# Nanobody swaps against a DUF3368 domain-containing protein

The target is a DUF3368 domain-containing protein from Euryarchaeota.

Target sequence: MLVFDATPLIYLAKVGKLHLIGNISEKKVIPASVFEEVVVKGKEAGKTDALIIERLIEQGVFQVTEVKETDAHRELMKNKKLSKADVEVLALAKVEDGFAIVDEDYARWVAEVEDIKCGGTIYLIFSLLEKGVITKREAREIVDGIIEKGWFCSTDLYARILRRLEEKYH

Starting nanobody, numbered sequentially along the chain: EVQLQESGGGLVQAGGSLRLSCAASGSISSLYATGWYRQAPGKQREVVAVIFISGSIKYVDSVKGRFTISRDNAKNTVYLQMNSLKPEDTAVYYCNVKDYIGPGKDEWGKGTLVTVSS

All structures and binding outcomes here are predictions, with no experiment behind them.

## p.Ser30Pro, p.Tyr32Phe and p.Ser54Leu

Together, p.Ser30Pro, p.Tyr32Phe and p.Ser54Leu produce looser predicted binding than the starting design, which remains the template for further swaps. In the binder's CDR1, Pro30 keeps the backbone hydrogen bond to target Arg160, and neither ring at 32 makes steady contact. In CDR2, Leu54 cannot replace serine's hydrogen bond to target Asp105. It lies against target Asp156, Leu157 and Arg160, while binder Ile53 loses its packing. The CDR2 shift may be the cost, but no swap is isolated.

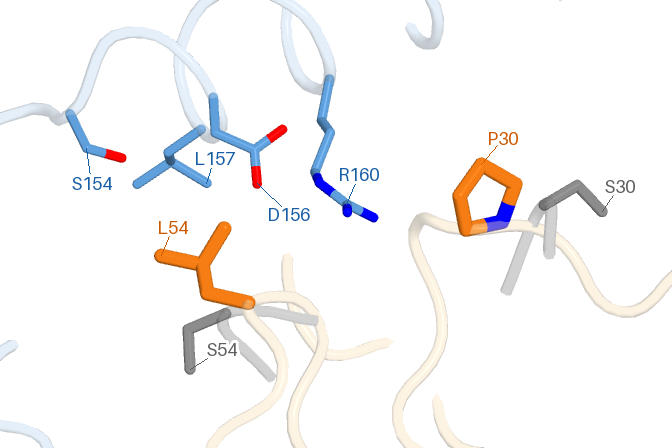
p.Ser54Leu and p.Ser30Pro near target Asp156, Leu157 and Arg160, the old binder overlaid on the new pose, with old side chains gray, new ones orange and target residues blue. Each close-up shows one of several predicted models, with close polar atoms joined by dashes; the text follows the consensus of the predictions, so the two can differ.

## p.Ser29Trp

In the model, p.Ser29Trp appears to be neutral for binding, and the template stays. Ser29 in CDR1 has no lasting contact. Trp29 hydrogen-bonds to target Arg160, but through its backbone, so the large ring finds no steady partner. Binder Ile53 and Tyr100 also give up some packing.

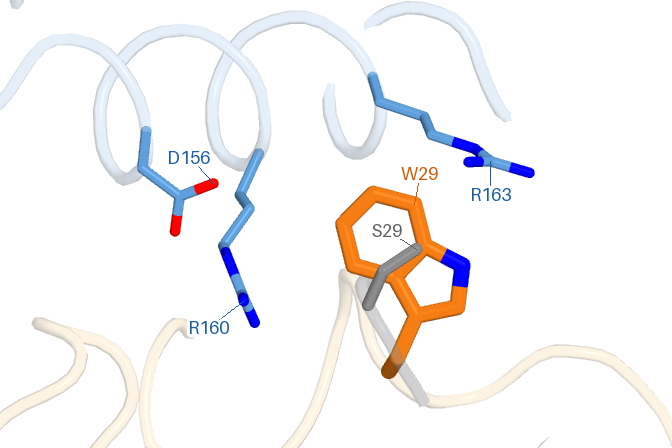
p.Ser29Trp with target Asp156, Arg160 and Arg163.

## p.Ser30Asp, p.Val50Trp and p.Tyr59Ile

Under p.Ser30Asp, p.Val50Trp and p.Tyr59Ile, predicted binding is preserved, and the template is unchanged. Binder Asp30 trades the backbone bond to target Arg160 for a salt bridge with Arg164. In CDR2, Trp50 extends valine's packing on target Trp109 to Glu112, while position 59 only grazes Trp109 either way. Binder Tyr100 loses its hydrogen bond to Glu112, so gains and losses may cancel.

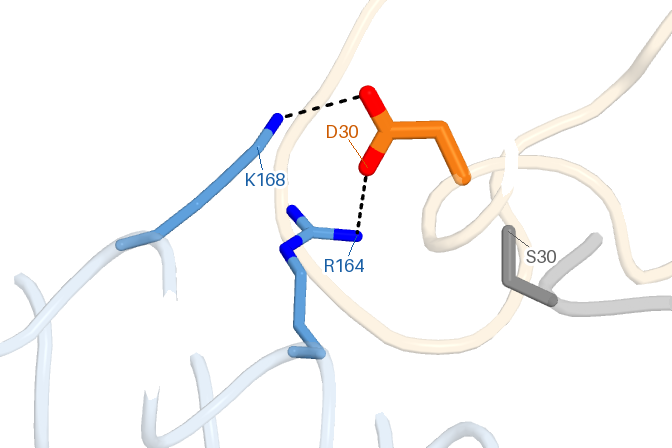
p.Ser30Asp with target Arg164 and Lys168, the old binder overlaid on the new pose.

## p.Lys58Arg, p.Asp99Lys and p.Tyr100Arg

Swapped into the template, p.Lys58Arg, p.Asp99Lys and p.Tyr100Arg severely impair predicted binding and are dropped. The mutant cannot be placed reliably on the target. In the template, Lys58 of CDR2 rests on target Trp109. In CDR3, Asp99 pairs with target Arg164, and Tyr100 contacts target Arg108, Glu112 and Cys118. Added positive charge facing these arginines plausibly causes repulsion.

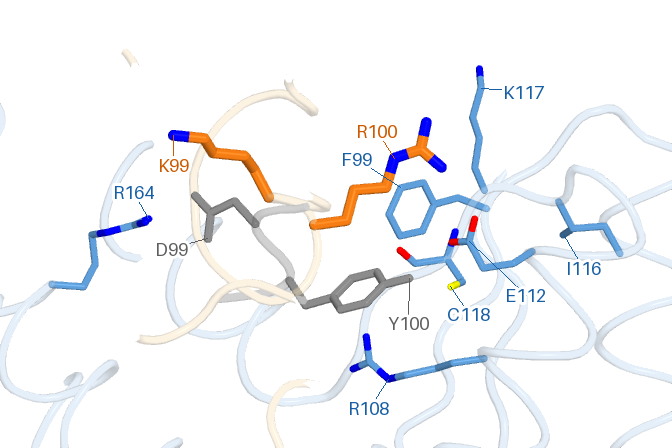
p.Tyr100Arg and p.Asp99Lys overlaid on the template's pose, near target Arg108, Glu112, Cys118 and Arg164.

## p.Tyr100Ile

With p.Tyr100Ile, predicted binding comes out stronger, and this mutant becomes the template. Binder Tyr100 packs against target Arg108 and Cys118 and hydrogen-bonds to Glu112. Ile100 sits at a different site, among the target's helical residues Ile122, Phe126, Arg160, Ile161 and Arg164, partly taking over from binder Ile101. A compact, branched side chain probably suits this patch of nonpolar groups and arginine stems well enough to outweigh the lost hydrogen bond.

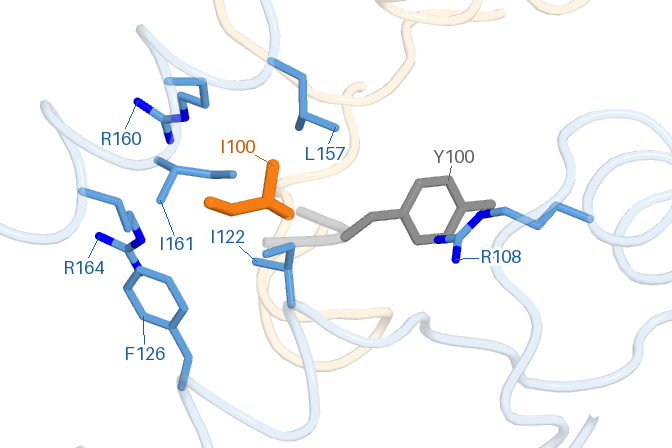
p.Tyr100Ile with target Arg108, Ile122, Phe126, Arg160, Ile161 and Arg164.

## p.Asp99Ala

The flag on p.Asp99Ala is a predicted loss of affinity, so the template stays. Binder Asp99 both packs against target Arg164 and forms a salt bridge with it, whereas the short, uncharged Ala99 holds no steady contact. A new hydrogen bond from binder Ser29 to target Glu167 does not compensate, suggesting that the charge pair matters.

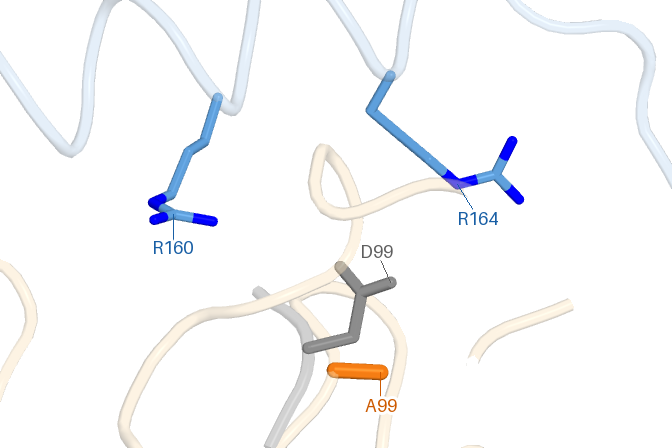
p.Asp99Ala with target Arg160 and Arg164.

## p.Ser54Thr, p.Tyr59Phe and p.Lys105Ile

Compared with the template, p.Ser54Thr, p.Tyr59Phe and p.Lys105Ile produce looser computed binding and are not kept. Binder Thr54 retains the hydrogen bond to target Asp105, and Phe59 skims target Trp109 as tyrosine does. In CDR3, Ile105 loses lysine's light touch on target Glu130 and Arg164. Binder Ile100 also slips from target Phe126 and Arg160. These modest changes do not clearly explain the decline.

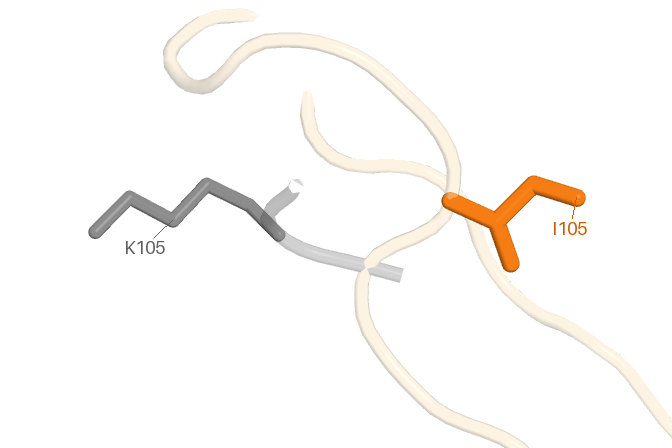
p.Lys105Ile, the old binder overlaid on the new pose, with no target residue close enough to draw.

## p.Tyr32Pro

By prediction, p.Tyr32Pro appears to compromise binding, and Tyr32 stays. In the current template, this CDR1 tyrosine is well engaged, hydrogen-bonding to target Asp105 and Arg108 and packing on Arg108 and Leu157. Pro32 merely brushes target Arg160. Losing both ring and hydroxyl is the likely cost, and proline may also constrain the loop.

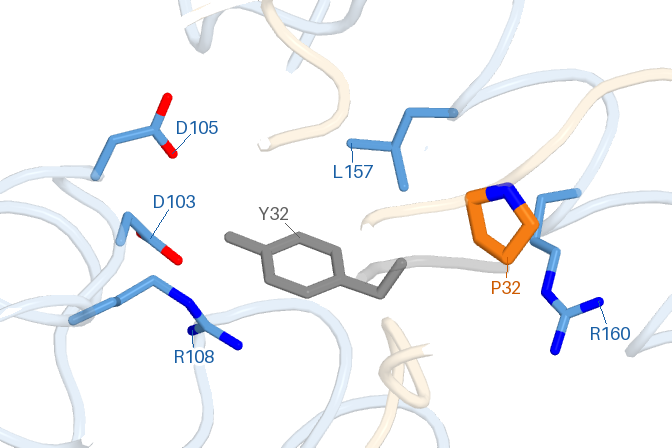
p.Tyr32Pro with target Asp105, Arg108, Leu157 and Arg160.

## p.Tyr32Asn, p.Ile53Lys and p.Asp99Tyr

Under p.Tyr32Asn, p.Ile53Lys and p.Asp99Tyr, modelled binding is heavily impaired, and the mutant is set aside. No dependable complex emerges, so the new contacts are unknown. The swaps remove the binder's ring at target Arg108, its Ile53 packing on target Asp156, Leu157 and Arg160, and its charge partner for Arg164. Disturbing all three CDRs at once may leave too little to hold the pose.

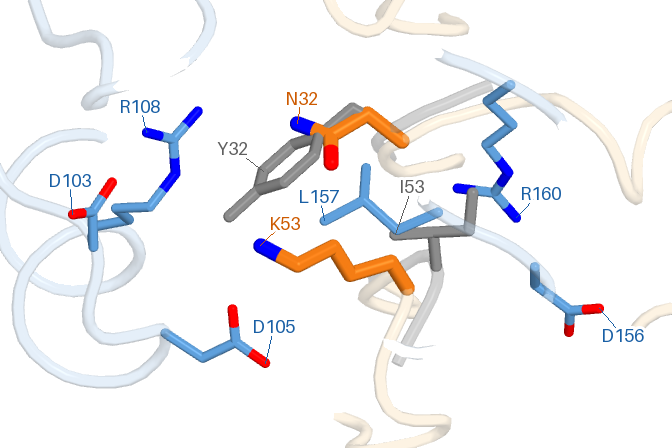
p.Ile53Lys and p.Tyr32Asn with target Asp105, Arg108, Asp156, Leu157 and Arg160.

## p.Ser27Tyr, p.Leu31Phe and p.Phe52Gly

Introduced together, p.Ser27Tyr, p.Leu31Phe and p.Phe52Gly impair predicted binding, leaving the template as it is. In CDR1, position 27 stays marginal near target Arg163, and position 31 goes from grazing target Arg160 to a backbone hydrogen bond with it. In CDR2, Gly52 has no side chain to replace phenylalanine against target Asp105 and Trp109. That missing ring is a plausible cause, though it is not tested alone.

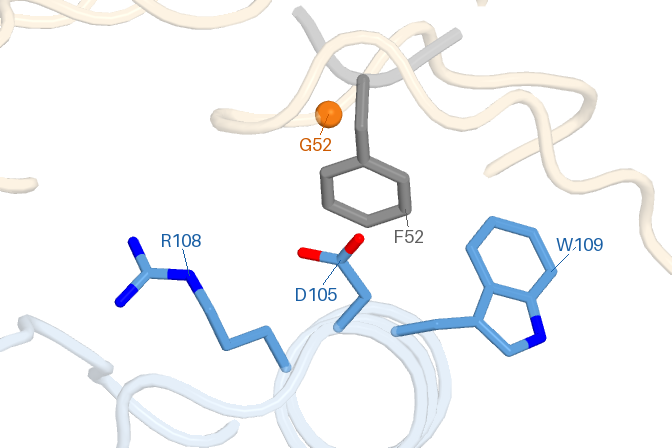
p.Phe52Gly with target Asp105, Arg108 and Trp109.

## p.Ser54Arg, p.Tyr59Asp and p.Ile100Phe

With p.Ser54Arg, p.Tyr59Asp and p.Ile100Phe, predicted binding comes out far weaker than for the template, which stands. Binder Arg54 exchanges serine's hydrogen bond to target Asp105 for packing on Asp105 and Trp151 and a bond to the Phe152 backbone. Binder Asp59, like tyrosine, hardly reaches target Trp109. Phe100 keeps isoleucine's contacts except target Arg160, while binder Tyr32 loses its bond to Asp105. Extra bulk may strain the fit, but the contacts do not account for so large a drop.

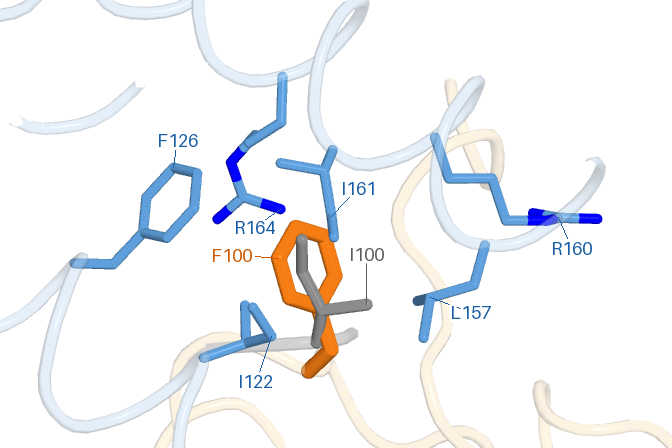
p.Ile100Phe with target Ile122, Phe126, Arg160, Ile161 and Arg164.

## p.Asp99Gln

For p.Asp99Gln, the prediction flags an affinity loss, and Asp99 is retained. Binder Gln99 is polar but neutral, and it keeps neither the salt bridge nor the packing with target Arg164. Taken with the alanine mutant, this suggests that the position needs negative charge and that polarity alone is not enough.

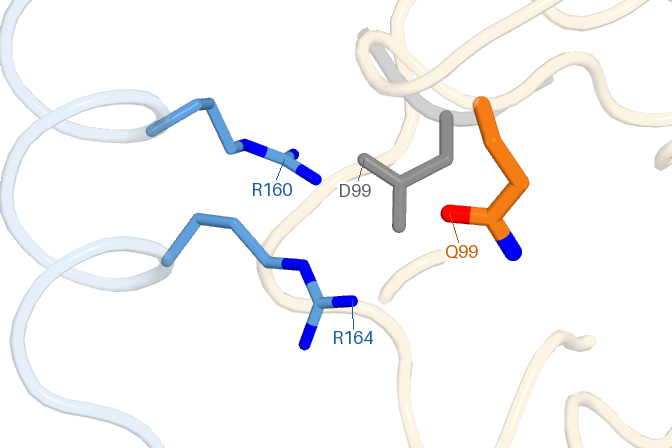
p.Asp99Gln with target Arg160 and Arg164.

## p.Ile53Pro

Set against the template, p.Ile53Pro produces equivalent predicted binding and is not adopted. Binder Ile53 packs on target Asp156, Leu157 and Arg160, while Pro53 makes only glancing contacts there. Binder Phe52 gains target Arg108, and Tyr32 loses its bond to target Asp105. Close packing at 53 seems dispensable.

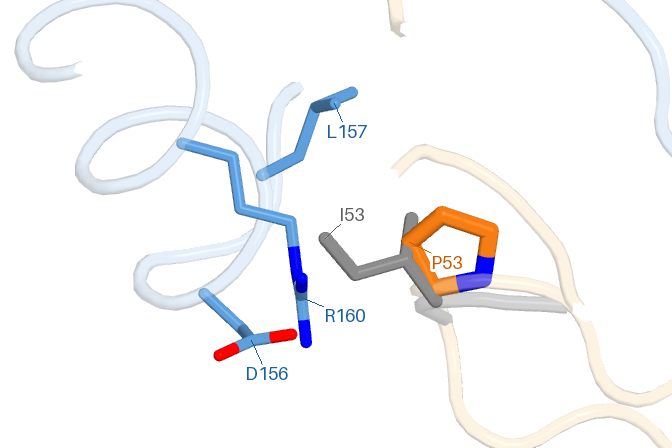
p.Ile53Pro with target Asp156, Leu157 and Arg160.

## p.Ser30Gln

As computed, p.Ser30Gln appears to be neutral for binding, so the template is unchanged. Binder Ser30 packs on target Arg160 and bonds to it through the backbone, while Gln30 makes no persistent contact. Serine's contacts therefore seem to bring little net benefit.

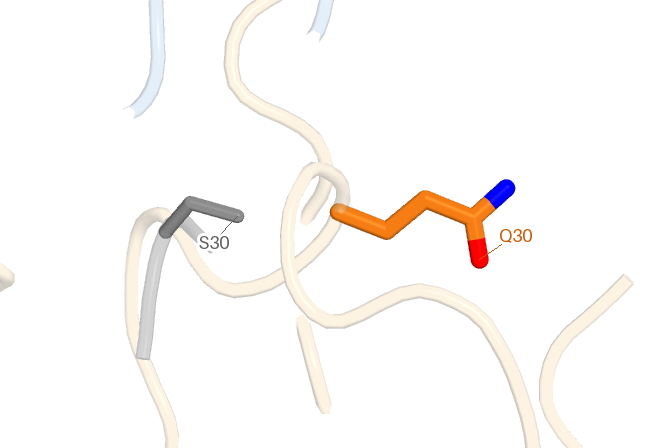
p.Ser30Gln, the old binder overlaid on the new pose, with no target residue near enough to show.

## p.Pro103Thr

Predicted binding under p.Pro103Thr is preserved, and the template keeps proline. In CDR3, Pro103 rests on target Phe99 and Lys117. Thr103 instead hydrogen-bonds to the backbone of Cys118 in a target loop, partly through its own backbone NH, which proline lacks. The exchange of packing for polar bonds looks roughly even.

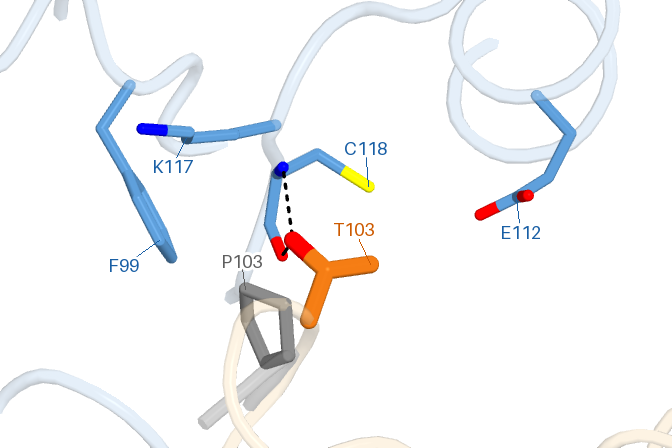
p.Pro103Thr with target Phe99, Lys117 and Cys118.

## p.Leu31Tyr, p.Thr34Val and p.Lys58His

Placed in the template, p.Leu31Tyr, p.Thr34Val and p.Lys58His boost predicted binding, and all three are carried forward. Binder Tyr31 packs on target Arg160, which leucine only grazes. Position 34 in CDR1 has no steady contact before or after. Binder His58 keeps lysine's contact with target Trp109 and adds Tyr106, and binder Ser56 gains a hydrogen bond to target Asp105. Flat rings suit arginine and aromatic partners, but this mutant cannot apportion the gain.

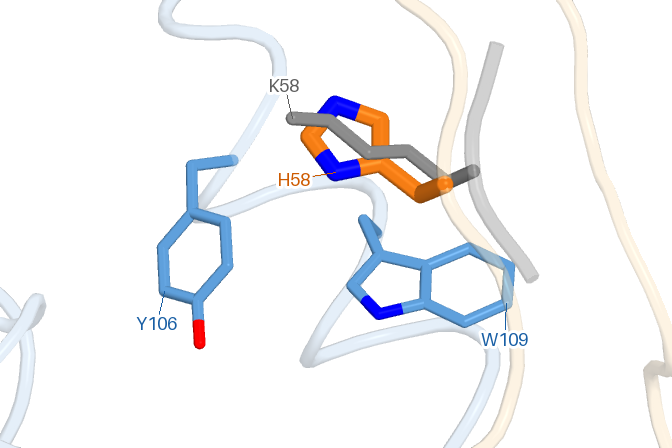
p.Lys58His with target Tyr106 and Trp109.

## p.Ser30Gly

With p.Ser30Gly, computed binding comes out stronger, making this mutant the template. Binder Ser30, which here packs on target Arg160 and hydrogen-bonds to Arg163, gives way to a glycine that only skirts Asp156, Leu157 and Arg160. Binder Pro103 gains target Tyr123, but Ile100 loses target Phe126, Arg160 and Arg164. The contacts do not explain the gain. Since glutamine is neutral at this position, glycine's small size or backbone freedom may be what helps.

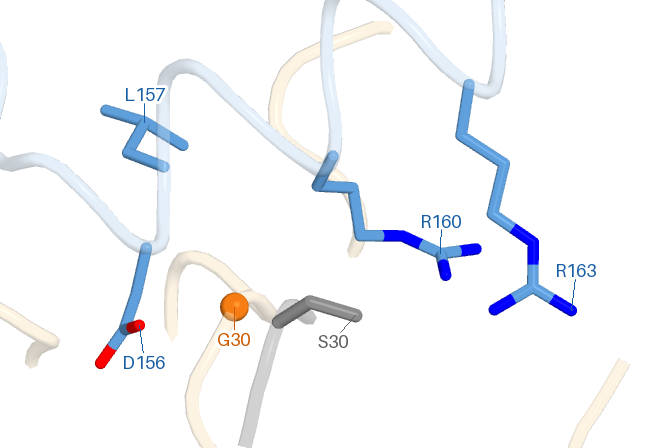
p.Ser30Gly with target Asp156, Leu157, Arg160 and Arg163.

## p.Tyr31Leu

The flag on p.Tyr31Leu is a predicted drop in affinity, so Tyr31 stays. Binder Leu31 still packs on target Arg160 but lacks tyrosine's hydrogen bond to it. The decline comes even though binder Ile100 regains target Phe126, Arg160 and Arg164. This reversal isolates position 31 and suggests that tyrosine's combination of packing and hydrogen bonding contributes in the Gly30 template.

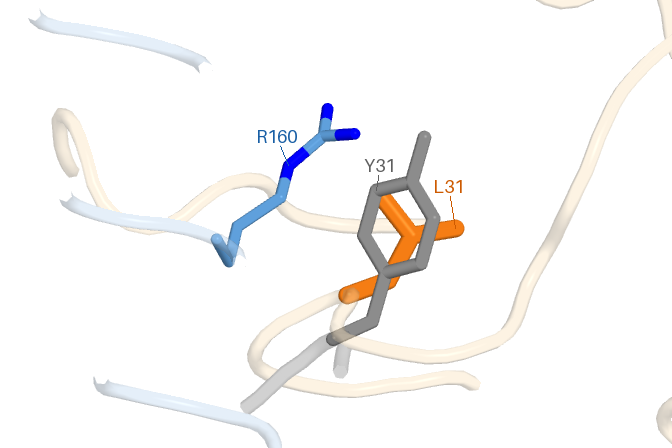
p.Tyr31Leu with target Arg160.

## The resulting design

The best design carries p.Ser30Gly, p.Leu31Tyr, p.Thr34Val, p.Lys58His and p.Tyr100Ile. It is predicted to bind far better than the starting nanobody, and its interface is modelled with confidence.

Final sequence: EVQLQESGGGLVQAGGSLRLSCAASGSISGYYAVGWYRQAPGKQREVVAVIFISGSIHYVDSVKGRFTISRDNAKNTVYLQMNSLKPEDTAVYYCNVKDIIGPGKDEWGKGTLVTVSS

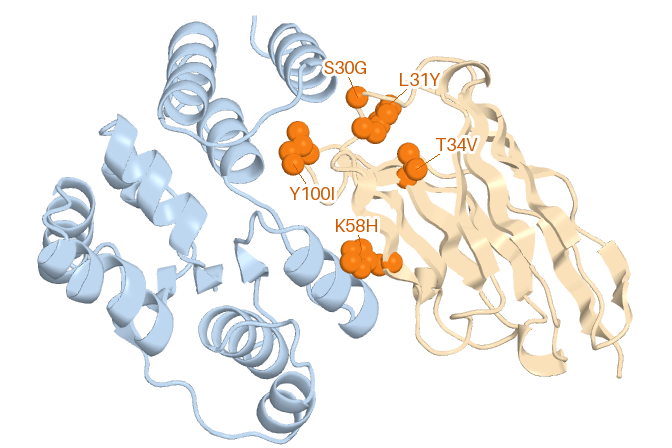
The whole final complex, with the target pale blue, the binder pale orange and side chains that differ from the start as orange spheres.

## What this target wants from a binder

The predictions favor a CDR3 that pairs an acid with a compact hydrophobic residue. Binder Asp99 forms salt bridges with target Arg160 and Arg164, and Ile100 packs on target Ile122, Leu157 and Ile161. Beside them, binder Ile101 covers target Phe126 and Arg164. In CDR1, the predictions favor glycine at 30 and tyrosines at 31 and 32, which pack against and hydrogen-bond to target Arg160 and Arg108, respectively.

Around target Trp109, the modelled interface uses nonpolar and ring side chains: the binder's framework Val47 and CDR2 Val50, Phe52 and His58. The small hydroxyl residues Ser54 and Ser56 of the binder bond to target Asp105. Binder Tyr37 and Lys98 engage target Glu112, and binder Lys105 pairs with target Glu130. These roles rest on contacts and combined swaps, so they are less certain. Binder positions 29, 53 and 103 tolerate the single swaps tried, without gain.

The predictions argue against removing the acid at binder position 99, putting proline at 32, or returning to leucine at 31 or tyrosine at 100. With less certainty, they also disfavor positive charge at 99 and 100, bulky side chains at 54 and loss of the ring at 52.